The target was a DUF6706 family protein from Sphingobacterium. Its binding site was largely helical, mixing hydrophobic and charged side chains, and the binder was a nanobody (VHH).

Target sequence: MNNKEALQNEFGQKVPDGVLSTQLIKAGLDPEHDFDPTTEENSKKMDLALAGLLFWICTSRKSIKELDFQVTQSDVDDWLKLRSVLLKRWGMPNELDNDPVIESTSDLW

Starting nanobody: QLQLVESGGGLVQAGGSMRLSCAASRNIFAYLVGWHRQAPGKQRELVAKILGRTTEYADSVKGRFTISRDNTKNTVYLQMNSLKVEDTAVYYCAAESLSTEEDYWGQGTQVTVSS

Predicted starting complex, target first:
Amino acid sequence: MNNKEALQNEFGQKVPDGVLSTQLIKAGLDPEHDFDPTTEENSKKMDLALAGLLFWICTSRKSIKELDFQVTQSDVDDWLKLRSVLLKRWGMPNELDNDPVIESTSDLW
Amino acid sequence: QLQLVESGGGLVQAGGSMRLSCAASRNIFAYLVGWHRQAPGKQRELVAKILGRTTEYADSVKGRFTISRDNTKNTVYLQMNSLKVEDTAVYYCAAESLSTEEDYWGQGTQVTVSS
Repeated sequence: MNNKEALQNEFGQKVPDGVLSTQLIKAGLDPEHDFDPTTEENSKKMDLALAGLLFWICTSRKSIKELDFQVTQSDVDDWLKLRSVLLKRWGMPNELDNDPVIESTSDLW
Repeated sequence: QLQLVESGGGLVQAGGSMRLSCAASRNIFAYLVGWHRQAPGKQRELVAKILGRTTEYADSVKGRFTISRDNTKNTVYLQMNSLKVEDTAVYYCAAESLSTEEDYWGQGTQVTVSS
């Protein structure tokens, strides 16, 4: 399966292809290239693409019109928490909490 | 709010395989989901857990059991291979919300491994 299909399947709910492709490209993945889960580099990039997707869904006014499923406040809370976990795993800054992140290694959750 | 239903348990001979399913009443994409088991007279123990693509296993099942999920079906699986009599237990699916830390539990499914 390609990277776009992998991101779509991980989220599990329909997202427009253009949105998936944008988040993958921002994270450094070609949407049409085969997804290789065996490399740490590709796992990191996919996690960052997912984090970007969650950010877009939870904070963008356009997501309200472009998605065919309801997003509840409980969904937003859980999805932003998952985004925080993903960013912390890879030592990435989280725009929503403004705390500095000091990472020399990633811990498993 | 969140309901979990386990299925797939039953009687199996030692050395056999069995797949358990945990169906959720709604999307559990952002939940920490785990399988636990409790044998008669023993404490409940974590068998396997999954968050995103990250998995963790109890030492007693590593290499024999695989946890997986299909978020398009709101379902988490436990593939159990090379079953042993000591794997006999009631198996429970549990899910934890990341934001509230609330735990949701299924009713359990019996797995019996005969020699």

Numbering is sequential along each chain, and residues belong to the nanobody unless marked as the target's. Initially, CDR1 covered a hydrophobic patch around target Phe11, Trp79 and Leu82, CDR2 met target Glu10, Asp47 and Arg89, and CDR3 lay along the helix bearing target Asp78. All structures, and the effect of every swap on binding, were computed rather than measured. Each round started from the best design so far, called the reference.

Round 1 combined Phe29→Val and Thr54→Leu. Phe29 had rested against target Phe11, Leu50, Leu54, Trp79 and Leu82, while Thr54 hydrogen-bonded to target Arg89. Predicted affinity increased, and both swaps entered the reference. Val29 retained target Phe11 and Trp79, and the new leucine lay against target Arg89. The phenyl ring may have been crowded, but neither swap was tested alone.

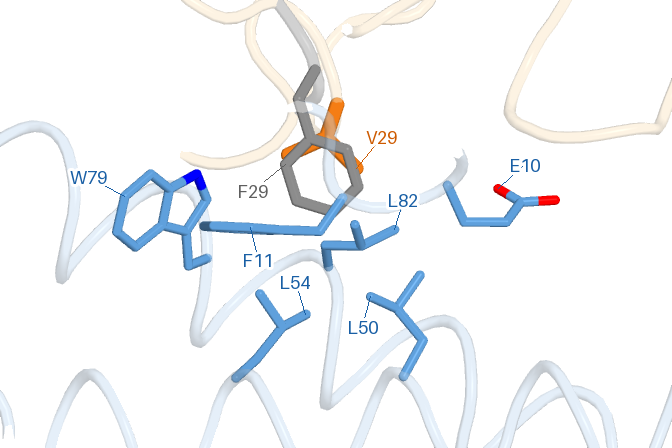
Phe29→Val beside target Phe11, Trp79 and Leu82, with the old side chain gray, the new one orange and target residues blue. The close-ups each come from a single predicted structure, whose polar contacts are dashed; some don't hold up in repeat predictions, and the text doesn't count them.

In round 2, Leu54→Gly removed the side chain lying against target Arg89. Predicted affinity was essentially unchanged, and the reference stood. Glycine only grazed the arginine, suggesting that this packing contributed little.

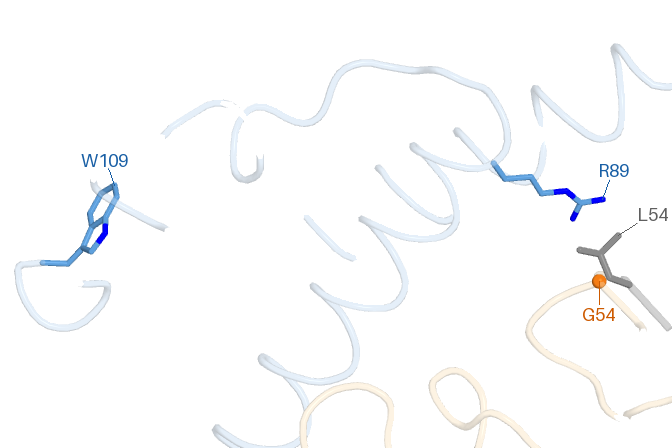
Leu54→Gly near target Arg89 and Trp109.

Round 3 made Arg26→Tyr and Leu51→Ile, at positions then lacking stable target contacts. Predicted affinity was much lower. Tyr26 found no partner, while Ile51 reached target Leu82 and Leu98 reached target Leu108. These added contacts did not explain the loss.

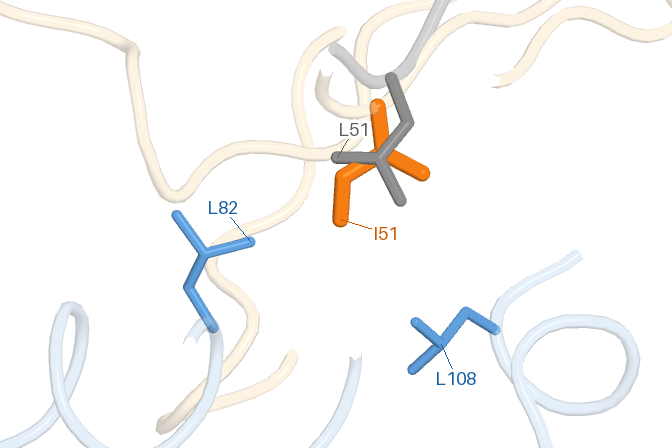
Leu51→Ile with target Leu82 and Leu108.

Round 4 introduced Val29→Asn, Lys49→Trp, Leu54→Tyr and Glu101→Lys. Val29 had touched the hydrophobic patch, Lys49 target Trp109 and Leu54 target Arg89, whereas Glu101 was free. The set was expected to reduce affinity. Asn29 hydrogen-bonded to target Trp79 and the Phe11 backbone, and Tyr54 to target Asp47 and Arg89, but Trp49 lost contact. Burying polar groups costs them their bonds to water, which the new bonds may not have repaid.

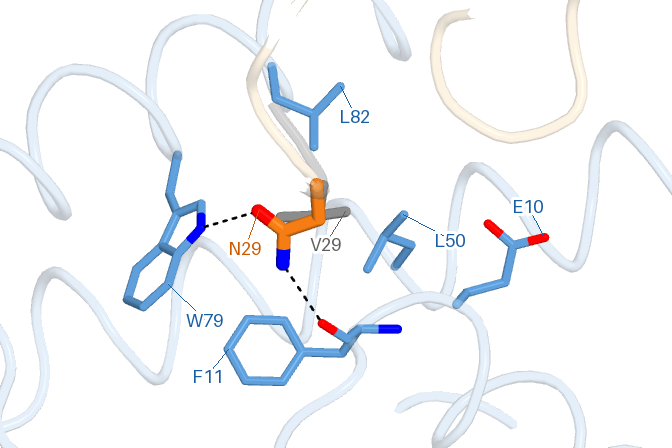
Val29→Asn among target Phe11, Trp79 and Leu82.

Round 5 tried Arg26→Tyr, Leu32→Ile, Arg53→Lys and Glu96→Arg. Arg53 had formed salt bridges with target Glu10 and Asp47 and contacted target Ser43 and Met46. Leu32 touched target Trp109, and the other two had no regular partner. Predicted affinity decreased. Ile32 and Arg96 both met target Trp109, but Lys53 kept only the bridge to target Asp47, probably because an amine cannot span as many partners as arginine's broad guanidinium group.

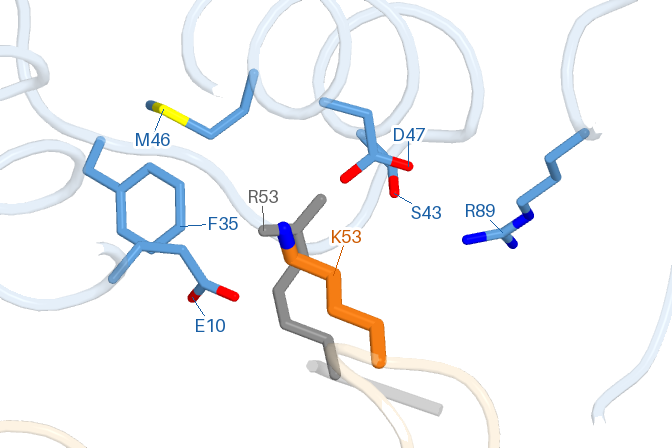
Arg53→Lys with target Glu10, Ser43, Met46 and Asp47.

Round 6 tested Asp103→Thr alone, at a CDR3 position with no lasting target contact. Predicted affinity was higher, and the swap was carried forward. Thr103 made no contact either, so the cause was probably indirect, perhaps a change in loop shape or less negative charge facing an acidic site.

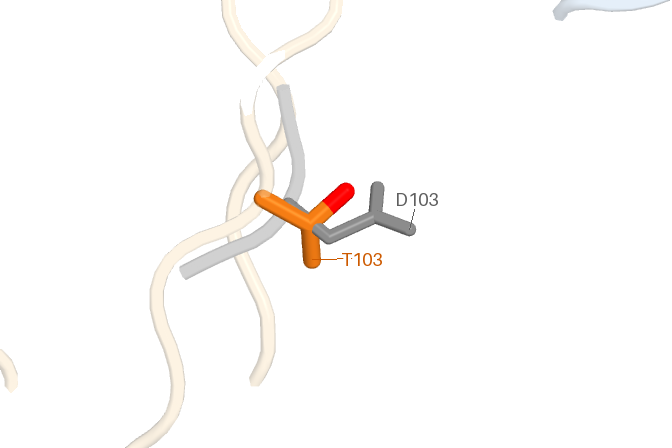
Asp103→Thr, with no target residue close enough to draw.

Round 7 paired Arg26→Ala with Glu56→Gln. In the new reference, Arg26 formed a salt bridge with target Asp75, and Glu56 leaned on target Trp109. The pair lowered predicted affinity. Gln56 preserved its contact, making the lost bridge the likelier cause, although Asn27 also lost a hydrogen bond to target Gln13.

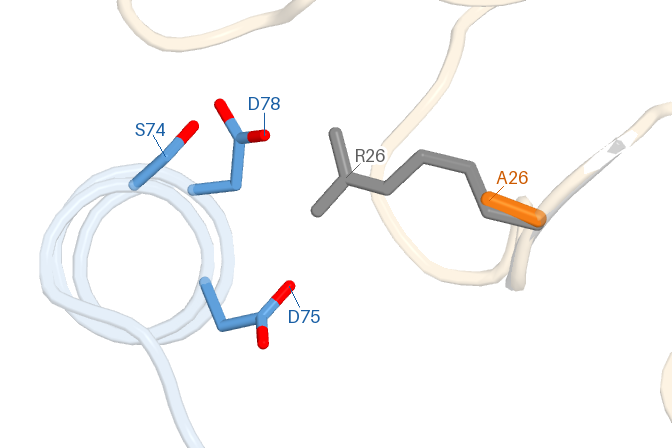
Arg26→Ala near target Ser74, Asp75 and Asp78.

Round 8 combined Tyr31→His, Leu32→Val, Lys49→Ile and Arg53→Lys. Tyr31 had skimmed target Asp78, Leu32 touched target Leu108, Lys49 bonded to the backbone of target Trp109, and Arg53 held both its salt bridges. Predicted affinity decreased. Val32 and Ile49 fell out of contact, and Lys53 again kept only target Asp47. This strengthened the case for arginine without isolating it.

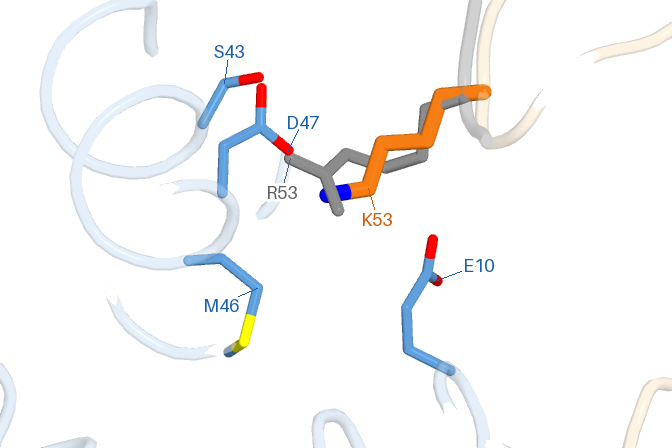
Arg53→Lys beside target Glu10, Ser43, Met46 and Asp47.

Round 9 made Val29→Ile, Gly52→Ala, Leu54→Thr and Ser97→Thr. Val29 had occupied the hydrophobic patch, Gly52 was free, Leu54 touched target Arg89 and Trp109, and Ser97 hydrogen-bonded to target Asp78. Predicted affinity was lower. Ile29 added target Leu50 and Thr54 bonded to target Arg89, but Thr97 lost the serine's bond and Arg26 its salt bridge. These polar losses may have outweighed the extra packing.

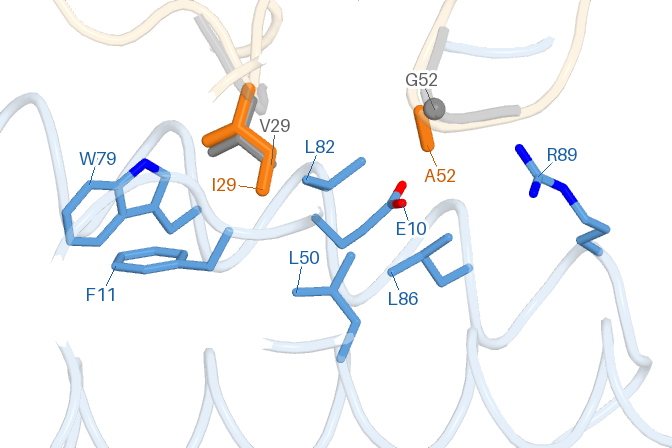
Val29→Ile and Gly52→Ala among target Phe11, Leu50, Trp79 and Leu82.

Round 10 tested Arg26→Glu and Asn27→Thr. Arg26 had paired with target Asp75, and Asn27 had hydrogen-bonded to target Gln13 and the Phe11 backbone. Predicted affinity decreased sharply. All these bonds disappeared, and Thr27 only brushed the surface. Glutamate may also have been repelled by the aspartate that had attracted arginine.

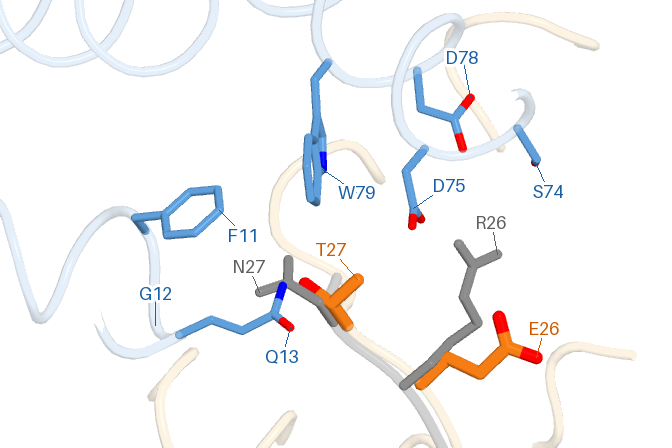
Arg26→Glu and Asn27→Thr near target Phe11, Gln13 and Asp75.

Round 11 introduced Arg26→His, Thr55→Met, Ser97→Tyr and Ser99→Asn. Arg26 had bridged to target Asp75, Thr55 grazed target Trp109, and both serines hydrogen-bonded to target Asp78. The set was expected to reduce affinity greatly. The nanobody could not be placed reliably, so its new contacts were unknown. Disturbing the partners of both aspartates at once was a plausible cause.

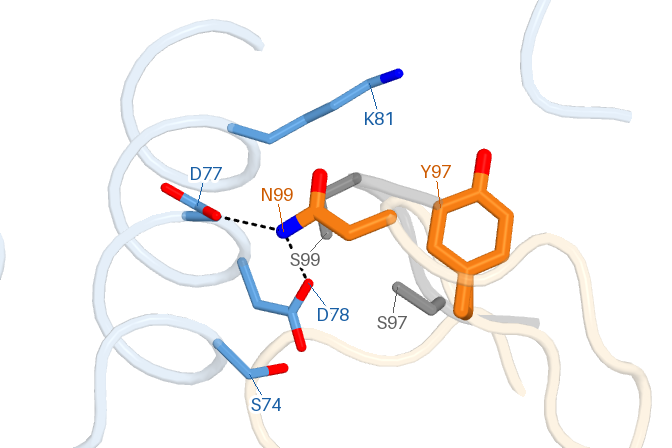
Ser97→Tyr and Ser99→Asn with target Ser74, Asp77, Asp78 and Lys81.

In round 12, Ile28→Thr changed a CDR1 residue with no consistent target contact. Predicted affinity decreased. Thr28 likewise touched nothing, but Asn27 lost its bond to target Gln13 and Val29 its contact with target Leu82, hinting at a shift in the loop.

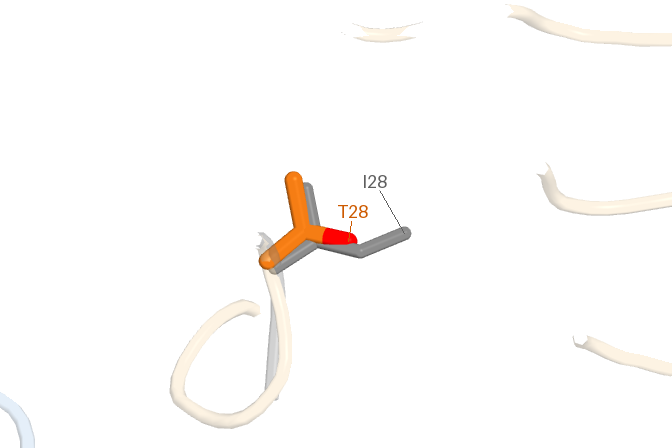
Ile28→Thr, with no target residue near enough to show.

Round 13 combined Val29→Leu, Ala30→Phe, Lys49→Val and Glu56→Phe. Val29 had sat in the hydrophobic patch, Ala30 against target Asp78 and Leu82, and Lys49 and Glu56 against target Trp109. Predicted affinity was far lower, and no dependable model of the complex emerged. One possibility was that a phenyl ring could not fit where alanine's methyl met the helix.

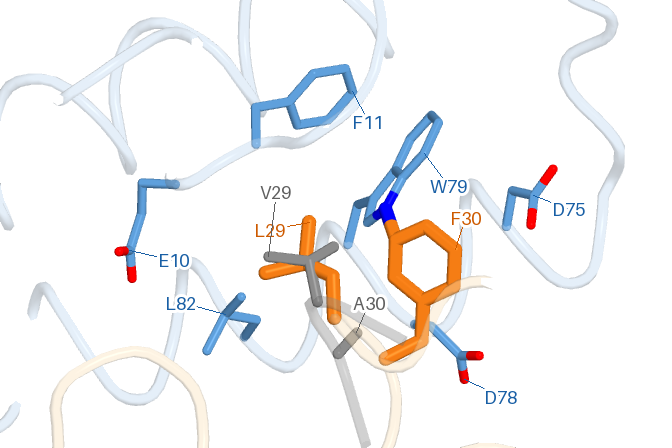
Val29→Leu and Ala30→Phe with target Phe11, Asp78, Trp79 and Leu82.

Round 14 made Ile28→Thr, Ala30→Gly, Gly52→Ala and Ser97→Gln. Ile28 and Gly52 had lacked stable partners, Ala30 touched target Asp78 and Leu82, and Ser97 bonded to target Asp78. The combination was expected to enhance affinity, and all four swaps joined the reference. Gln97 hydrogen-bonded to target Ser74 as well as Asp78, Gly30 and Ala52 made only glancing contacts, and Leu51 settled on target Leu82. Glutamine's longer reach and the room left by glycine may have improved the fit. No single swap could be credited, however, and Ile28→Thr had been unfavorable alone.

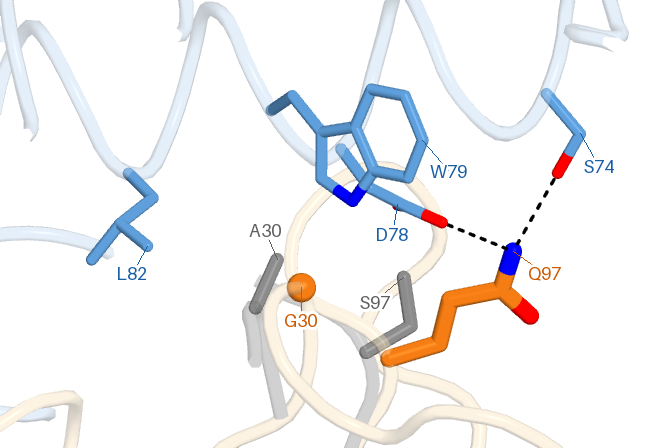
Ala30→Gly and Ser97→Gln beside target Ser74, Asp78, Trp79 and Leu82.

Round 15 tried Val29→Ile, Leu32→Tyr, Leu54→Thr and Glu101→Gly. Val29 now touched only target Phe11, Leu32 was free, Leu54 lay against target Arg89, and Glu101 skimmed target Ile102 and Ser104. Predicted affinity held steady, so the reference was retained. Ile29 added target Trp79 and Leu82, Tyr32 met target Trp109, and Thr54 bonded to target Arg89, apparently without net benefit.

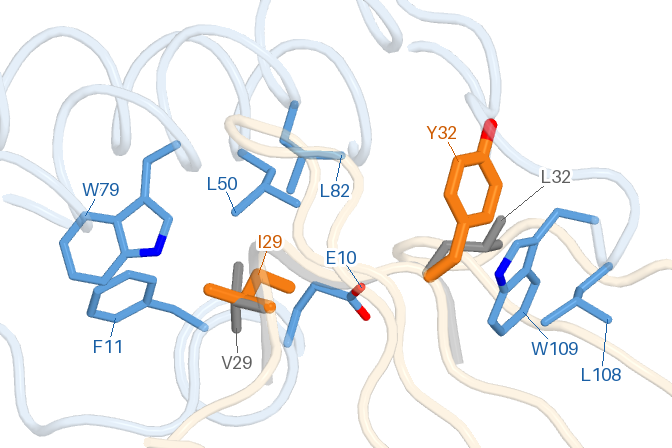
Val29→Ile and Leu32→Tyr with target Phe11, Trp79, Leu82 and Trp109.

Round 16 paired Val29→Leu with Glu101→Gln, replacing residues that touched target Phe11 and grazed target Ser104, respectively. There was no appreciable change in predicted affinity. Leu29 extended to target Leu50 and Leu82, and Gln101 rested on target Ser104. The patch seemed to accept several aliphatic shapes, making Leu29 an unlikely sole cause of the loss in round 13.

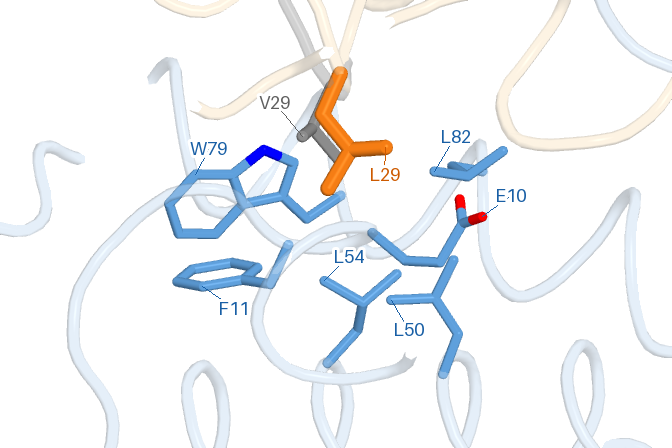
Val29→Leu among target Phe11, Leu50 and Leu82.

Round 17 introduced Glu96→Trp and Glu101→Leu. Glu96 had no regular partner, and Glu101 lightly touched target Ile102 and Ser104. A large decrease in predicted affinity followed. Trp96 lay against target Ile102, Leu108 and Trp109, Leu101 made no contact, and Leu32 and Lys49 met target Thr105. The bulky ring may have rearranged the target's C-terminal segment, but the contacts alone did not explain the loss.

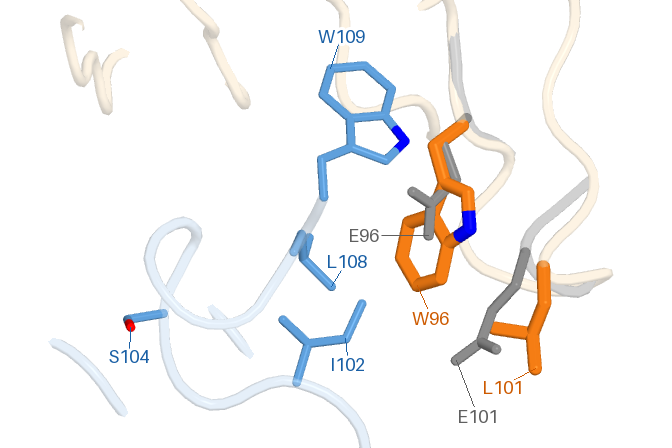
Glu96→Trp and Glu101→Leu near target Ile102, Ser104, Leu108 and Trp109.

Round 18 combined Val29→Ile and Leu54→Gly, at residues touching target Phe11 and Arg89, respectively. Predicted affinity stayed about the same. Ile29 exchanged target Phe11 for Trp79 and Leu82, and Gly54 scarcely reached the arginine, again suggesting tolerance at both positions.

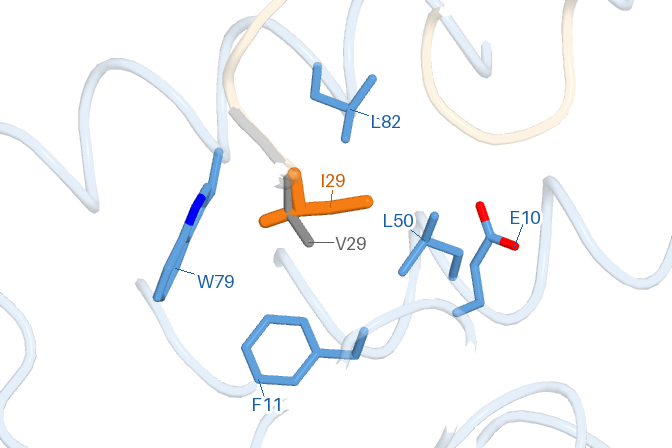
Val29→Ile beside target Phe11, Trp79 and Leu82.

The best design was therefore the reference from round 14, carrying Ile28→Thr, Phe29→Val, Ala30→Gly, Gly52→Ala, Thr54→Leu, Ser97→Gln and Asp103→Thr. Its predicted affinity was much higher than that of the starting nanobody, and its interface was modelled with confidence.

Final nanobody: QLQLVESGGGLVQAGGSMRLSCAASRNTVGYLVGWHRQAPGKQRELVAKILARLTEYADSVKGRFTISRDNTKNTVYLQMNSLKVEDTAVYYCAAEQLSTEETYWGQGTQVTVSS

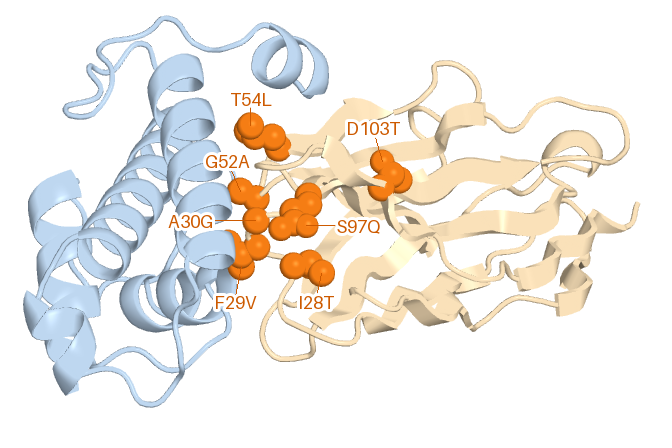
The final complex, with the target pale blue, the nanobody pale orange and side chains that differ from the start as orange spheres.

Against this target, the predictions favored polar anchors around a modest hydrophobic center. Arginines at 26 and 53 paired with target Asp75 and Asp47, and Asn27 bonded to the backbone of target Phe11. The hydrogen-bond donors Gln97 and Ser99 held target Asp78, with the glutamine also reaching target Ser74. Between these anchors, the models favored an aliphatic residue at 29, whether valine, isoleucine or leucine, and a very small one at 30, while Leu51 and Leu98 covered target Leu82. Threonine was preferred to aspartate at 103, and position 54 was permissive.

The predictions disfavored designs that replaced either arginine, buried a polar group at 29, or put large aromatic rings at 30, 96 or 97, although each of these lessons came from combined swaps. Extra packing was by itself a poor guide to higher predicted affinity.